# A nanobody against the lactose-specific IIa component

The target is the lactose-specific IIa component of the phosphotransferase system (PTS), a bacterial sugar uptake pathway, from Bacillota.

Target sequence: MNDQEMDIFKIISAAGDSRGSAFEALRLARKGKFEEADAKMQEAKEKSIDAHDVQSKLITGEINGEKTETSLLMVHAQDHLMTSILARDLIEEMIGMLREQSEAKALH

Starting nanobody (VHH): QVQLQESGGGLVQPGGSLRLSCAASGFDMEFYPMSWVRQAPGEGREWVSSIDPEGDFSWYADSVKGRFTIARDNVKNTLYLLMDSLKSDDTAVYYCAKVKVTNGEVGFDYWGQGTQVTVSS

A model of the two together, with the target as the first chain:
């Protein structure tokens, strides 16, 4: 695996790990385990930072005139990163809705 | 909890073939790239192959390129390694591994128990 393929693999891996953590958080929140869900969402955010750092280095290099190859594999990795971020944002909203529902029931 | 269960190993002659399987539970395999890693007697662990979450892209160590094929079935939550043209150097315990990236380095956070592959005449 060459250096570019390794960077692509890192982005895909971290994005997947972030998305998986976010979905686990949603499942915990559906069970009413909101503190555990919050911890899993924090994990998802931290894992996104790892993927974003790899992407930022590549973008910074390109802005500074370093030649990088754009490939379908790199585009695929970017799709994983962007969709994992969207999933995390949507799941955070869903957890908020579940928390509001839980609080409303507890007031009765 | 995360569990990985490898199977399909055995004793084969040089030039033979095997199909390894790895059943995953406790997580949705479809979100993650997955890897096969092997450990020969008295040696460290050696990365063999990885596959992206959809199964569209695969990576191979130079030592196995053209002979091994990694595949996945996300509906069954199962990873495969199809091994052809086996050599004595392929003798090892083969592990299925879930990939984790920490501080920009690739690692693995969960491993199966491994399945023994022995290639001998």
């Amino acid at each position: 695996m060459n250096d570019q393929e390794m960077d692509i693999f890192k982005i895909i891996s971290a994005a997947g790990d972030s998305r998986g953590s976010a979905f686990e958080a949603l499942r915990l929140a559906r069970k009413g385990k909101f503190e555990e869900a919050d911890a899993k969402m924090q994990e998802a955010k931290e894992k996104s930072i790892d993927a974003h750092d790899v992407q930022s280095k590549l973008i910074t290099g390109e802005i500074n005139g370093e030649k990088t190859e754009t490939s379908l594999l790199m585009v695929h990795a970017q799709d994983h990163l962007m969709t994992s971020i969207l999933a995390r944002d949507l799941i955070e909203e869903m957890i908020g809705m579940l928390r509001e529902q839980s609080e409303a029931k507890a007031l009765h | 909890q995360v569990q990985l269960q490898e199977s399909g190993g055995g004793l084969v002659q040089p030039g033979g073939s095997l199909r390894l399987s790895c059943a995953a539970s406790g997580f949705d395999m479809e979100f993650y790239p997955m890897s096969w890693v092997r450990q020969a007697p008295g040696e460290g662990r050696e990365w063999v192959s990885s596959i992206d979450p959809e199964g569209d892209f695969s990576w191979y160590a130079d030592s196995v390129k053209g002979r091994f094929t990694i595949a996945r079935d996300n509906v069954k939550n199962t990873l495969y390694l199809l091994m052809d043209s086996l050599k004595s150097d392929d003798t090892a315990v083969y592990y299925c591994a879930k990939v984790k990236v920490t501080n920009g380095e690739v690692g693995f956070d969960y491993w199966g128990q491994g399945t023994q592959v022995t290639v001998s005449s």

The site is almost entirely helical. Target F9 and I12 form a hydrophobic patch, with H76 and H80 nearby under the nanobody's CDR2. CDR1 follows the target helix from F9 to R27, while CDR3 meets target F9, K10, S13 and D17. Numbering is sequential along each chain and follows no antibody scheme.

All structures and binding outcomes here are computed predictions, and none comes from an experiment. Each variant is compared with its parent sequence, the best design up to that point.

## The CDR loops and the target histidines

The variant D28S, Y32T, V101N is expected to reduce affinity. Binder S28 loses the aspartate's salt bridge to target R27, and T32 only grazes target D17, where tyrosine covers G16 and D17. Binder N101 trades valine's packing against target K10 and S13 for a hydrogen bond to the K10 backbone and contact with A14. The thinner CDR1 contacts are a plausible cause, though no substitution is isolated.

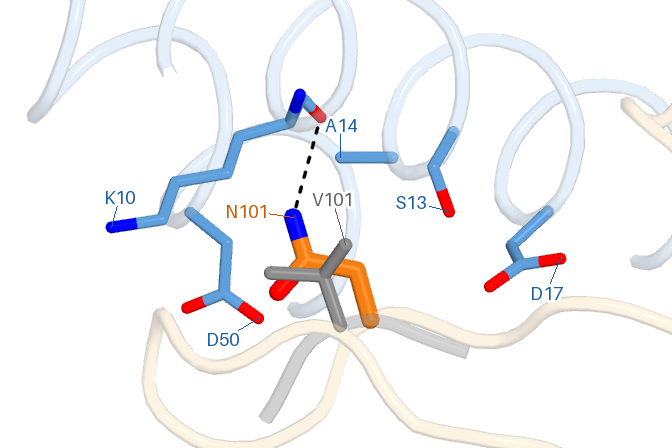
V101N near target K10, S13 and A14, with the old side chain in gray, the new one in orange and target residues in blue. Throughout, dashed lines are the polar contacts of just the one model drawn; the description keeps to bonds found in a majority of the models.

D52E alone is predicted to be neutral. Aspartate hydrogen-bonds to target H76, and the longer glutamate reaches H80 as well. Meanwhile binder V101 loses contact with target K10, which may offset the added bond. The parent sequence stands.

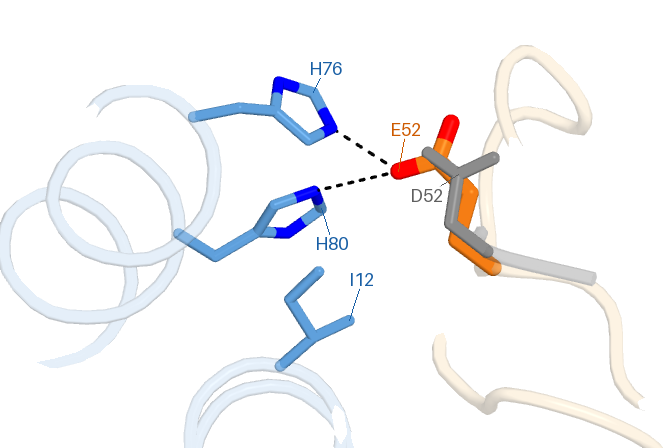
D52E beside target I12, H76 and H80.

N103R also leaves predicted affinity about level and is not kept. The asparagine only brushes target D50, whereas R103 makes a backbone hydrogen bond to it. The added positive charge finds no salt bridge.

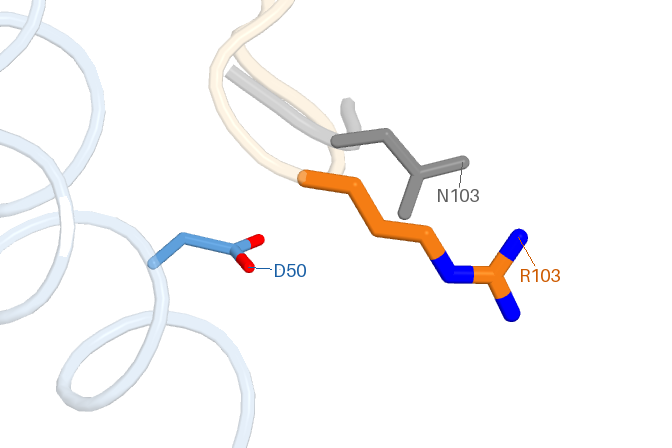
N103R next to target D50.

With D52L, F57M and W59S, the modelled interface deteriorates. Binder L52 gives up the bond to target H76 and rests against F9 and I12, while M57 keeps target L73 but loses H76. Binder W59 spreads over target M1, E5, F9 and L73, whereas serine scarcely reaches M1 and E5. New hydrogen bonds, from binder D56 to target H76 and binder N103 to target D50, apparently cannot replace the lost aromatic surface.

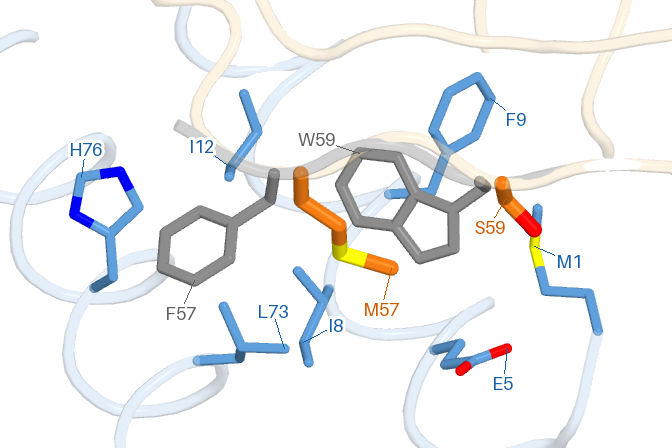
W59S and F57M among target M1, E5, F9, L73 and H76.

Together, D52E, E54D and F108Y give a predicted gain and define the new parent sequence. Binder E52 lies against target H76 and bonds to both histidines, while the shortened D54 loses its bond to H80 in this model. Position 108 has no stable target contact either way, and the salt bridge from binder K98 to target D17 disappears. Because D52E alone is neutral, the gain presumably needs at least one of its companions, but the contacts do not explain how.

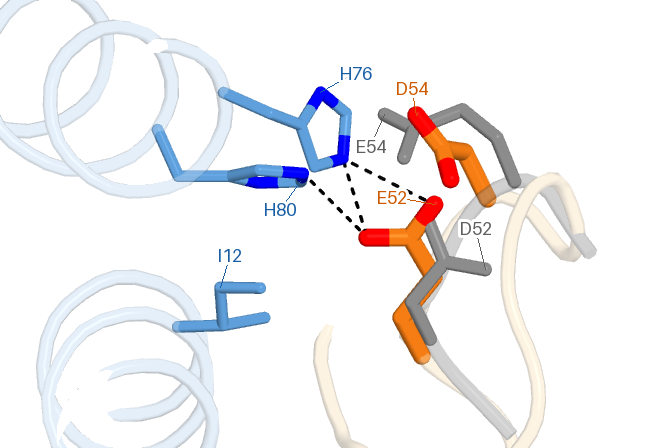
D52E and E54D with target I12, H76 and H80.

## Aromatic residues along the target's first helix

Y32E with W59R brings a large predicted loss. In the parent sequence, binder Y32 leans on target D17 and W59 covers target M1, E5 and F9. The variant cannot be placed reliably on the target, so it has no contacts to inspect. A carboxylate near target D17 and a charge over the F9 ring are both plausible liabilities.

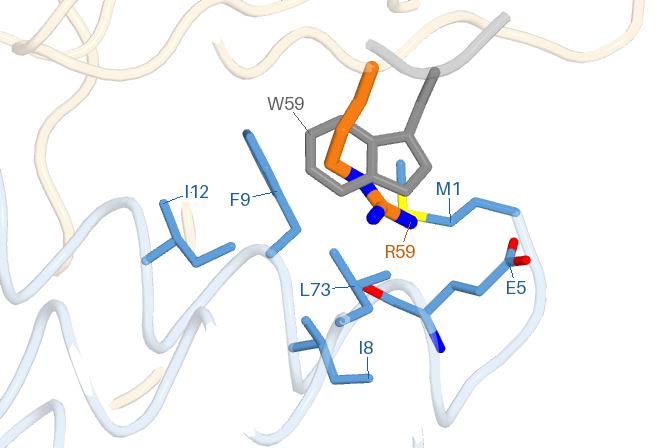
W59R near target M1, E5, F9 and L73.

The combination F31I, Y32E, V99T is predicted to be strongly deleterious, again without a dependable binding mode. Binder F31 ordinarily lies across target R19, G20 and F23, where glycine leaves room for a flat ring, and binder V99 touches target F9. Removing both CDR1 rings while making position 99 more polar probably undermines this packing. Y32E is shared with the previous variant but is not tested alone.

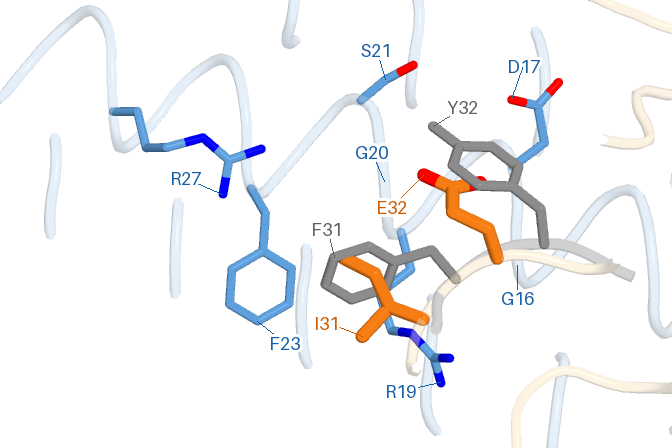
F31I and Y32E along target G16, D17, R19, G20 and F23.

F31N plus S50D is expected to reduce affinity sharply, and no trustworthy complex emerges. Asparagine removes the ring that covers target R19, G20 and F23. Binder S50 sits against target F9, so aspartate would likely bury a charge there. Either could be responsible, and the parent sequence is unchanged.

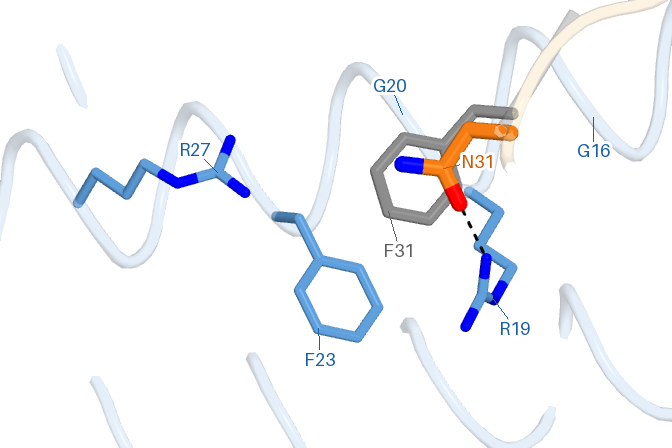
F31N facing target R19, G20 and F23.

## CDR3 and CDR1 around target S13 and D17

M29F with K100V is predicted to be beneficial, and both are carried forward. Position 29 has no lasting target contact before or after. Binder K100 forms a salt bridge with target D17 but also sits near the positive target K47. Valine keeps contact with D17 without that repulsion, and binder V101 settles against target S13 and A14, while binder P53 regains target H80. Charge relief is a reasonable explanation, although an indirect contribution from F29 cannot be excluded.

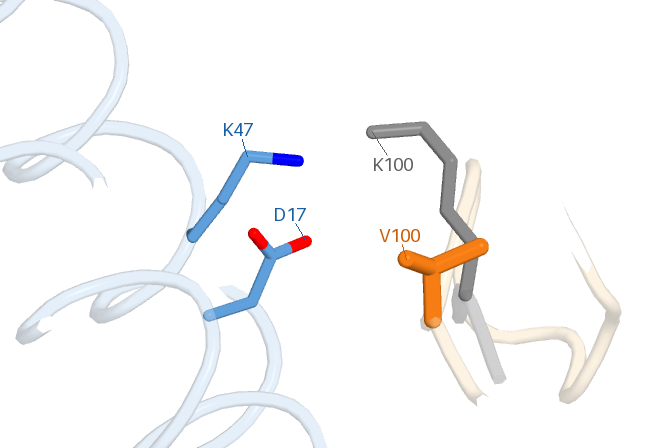
K100V with target D17 and K47.

P33Q and V101Y produce no appreciable predicted change and are not retained. Binder Q33 keeps proline's contacts with target F9 and I12, loses S13, and bonds to the F9 backbone. Binder Y101 preserves valine's contacts with target K10, S13 and A14, reaches D50, and adds a backbone hydrogen bond to D17. Additional contacts do not necessarily raise predicted affinity.

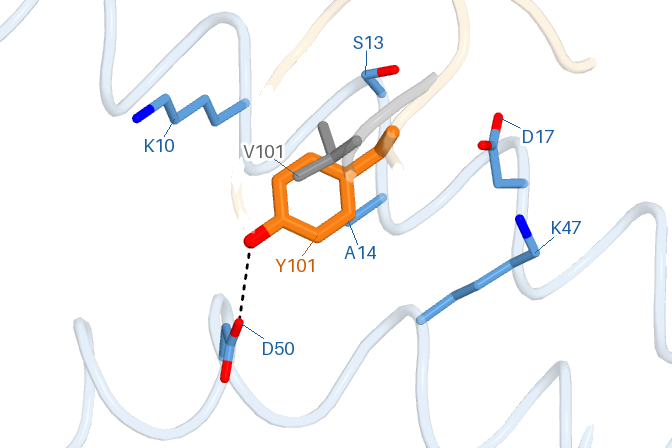
V101Y among target K10, S13, A14, D17 and D50.

Pairing D28Q with G104R gives a predicted loss. Binder Q28 rests against target F23 instead of forming a salt bridge with R27. Binder R104 keeps the backbone bond to target K10 and gains a salt bridge with target D53. Since the variant containing D28S also falls behind, the missing R27 pairing is the likelier cause, though arginine may carry its own cost.

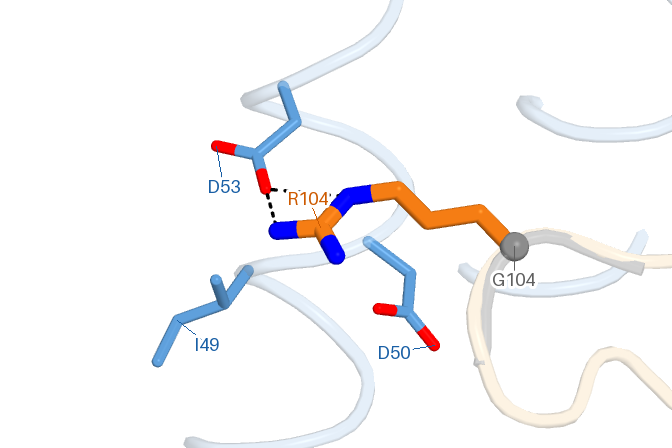
G104R near target I49, D50 and D53.

P33T is expected to enhance affinity and enters the parent sequence. Proline touches target F9, I12 and S13. Threonine lets go of I12 but keeps the others and hydrogen-bonds to S13. Binder W59 now reaches target I12, and binder V101 gains backbone bonds to target D17 and K47, although binder P53 loses target H80. This single substitution earns the credit, probably because a small side chain with both a methyl and a hydroxyl suits the boundary between a phenyl ring and a serine.

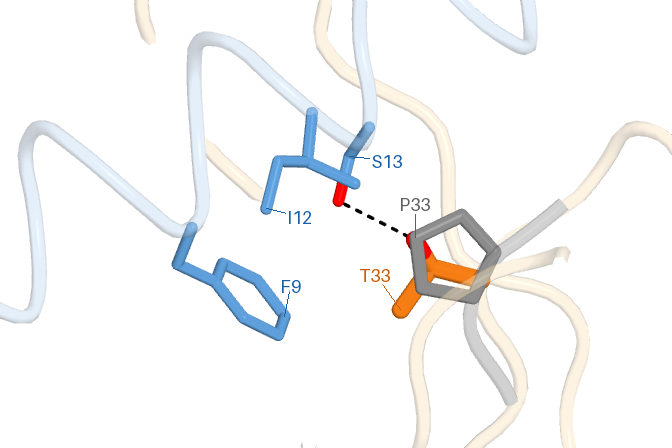
P33T against target F9, I12 and S13.

## Loop contacts with target H76, H80, D17 and D50

D56A with N103D is predicted to be neutral and is not adopted. Position 56 only skims target H76 as either residue. Binder D103 loses the backbone bond to target D50 and remains in slight contact, which suggests that this bond contributes little.

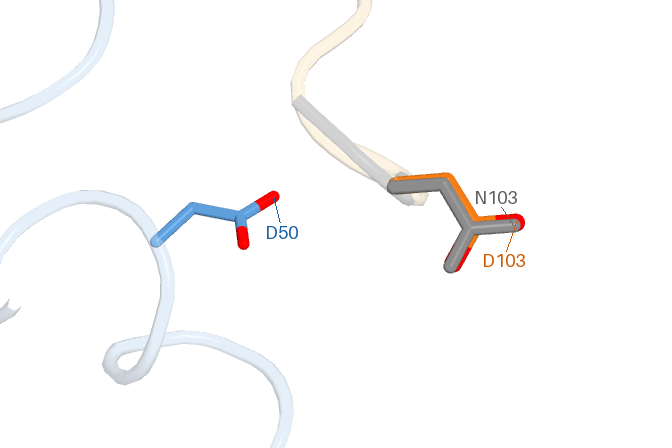
N103D beside target D50.

After D54S and N103G, expected affinity is essentially unchanged, so the parent sequence stays. Binder D54 hydrogen-bonds to target H80 in the current parent model, and serine gives that up. Glycine preserves the backbone bond from position 103 to target D50. With binder E52 engaging both histidines, the bond from position 54 may be dispensable.

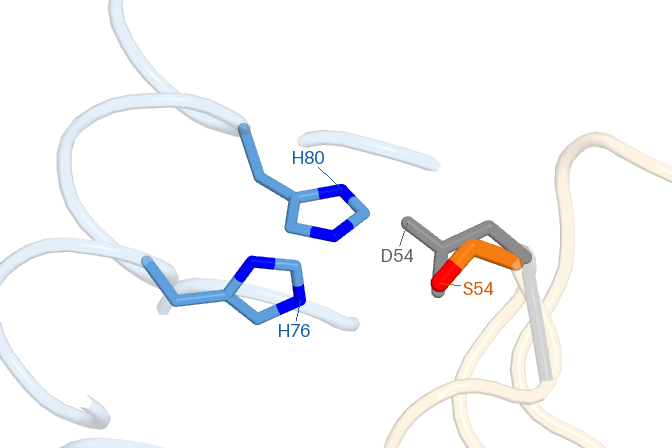
D54S near target H76 and H80.

E52D, D54E and V100K, which restore the starting residues, are predicted to be deleterious. Binder D52 bonds only to target H76, while E54 maintains a bond to target H80. Binder K100 brings its positive charge back near target K47, which valine hardly contacts, and binder T102 loses its hydrogen bond to that lysine. This fits the proposed repulsion, but its share cannot be separated from the CDR2 changes.

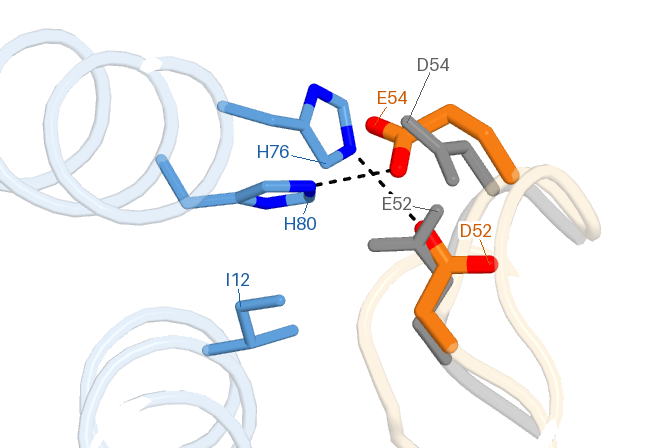
E52D and D54E with target I12, H76 and H80.

With Y32L, T33Y and D56S, the modelled interface deteriorates severely, leaving no credible bound arrangement. In the parent sequence, Y32 covers target G16 and D17, T33 fits against target F9 and S13, and D56 is marginal to target H76. Tyrosine may be too bulky at 33, even though the variant with a flexible glutamine there is tolerated. Leucine may also be a poor replacement for the ring at 32.

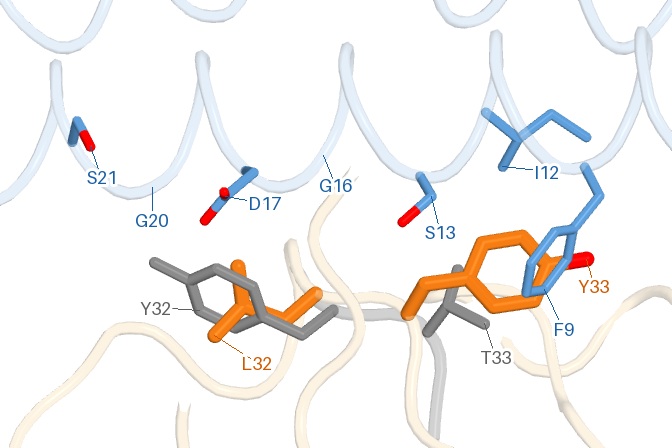
T33Y and Y32L along target F9, S13, G16 and D17.

G104N makes little predicted difference and is left out. Asparagine retains glycine's backbone hydrogen bond to target K10 and adds one to target D50. The position evidently accepts a side chain, but the extra bond brings no clear benefit.

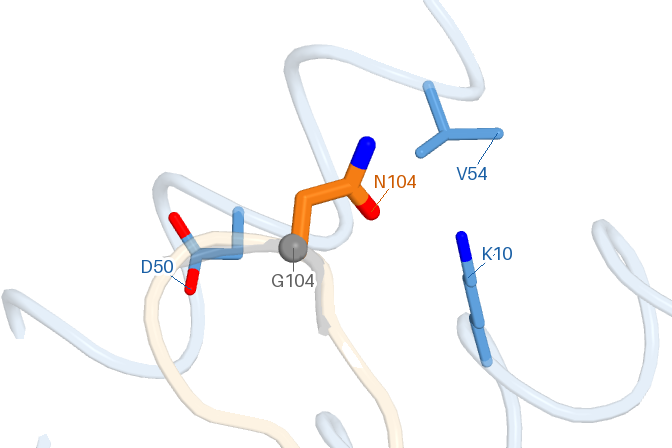
G104N near target K10, D50 and V54.

## The whole interface

The best design carries M29F, P33T, D52E, E54D, K100V and F108Y. It shows a large predicted gain over the starting nanobody, and its interface is modelled with confidence.

Final sequence: QVQLQESGGGLVQPGGSLRLSCAASGFDFEFYTMSWVRQAPGEGREWVSSIEPDGDFSWYADSVKGRFTIARDNVKNTLYLLMDSLKSDDTAVYYCAKVVVTNGEVGYDYWGQGTQVTVSS

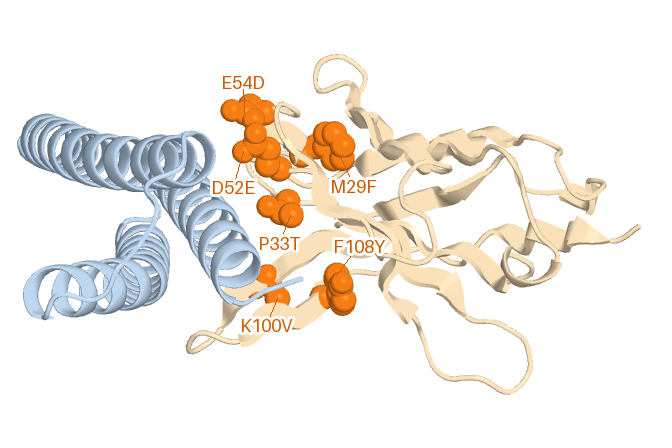
The final complex, with the target in pale blue, the binder in pale orange and side chains that differ from the start as orange spheres.

The predictions favor a binder that surrounds target F9 with uncharged side chains, here T33, S50, W59, V99 and V106, with F57 against target L73. Threonine at 33, bonding to target S13, has the most direct support. Aromatic rings at binder 31 and 32 appear to suit the exposed helix around target G16 and G20, and aspartate at 28 pairs with target R27, though this evidence comes from combined substitutions.

At the target histidines, the models prefer binder E52 in the company of D54 and Y108, with serine also tolerated at 54. Near target K47 they favor a neutral residue such as valine at binder 100. Binder positions 103 and 104 bond through the backbone and accept some variation without a predicted gain.

The changes to avoid, on these predictions, are removing the rings at binder 31, 32 or 59, breaking the salt bridge to target R27, and crowding position 33 with an aromatic side chain. Placing a charge against target F9, an acid at binder 32 or a lysine beside target K47 also appears unfavorable.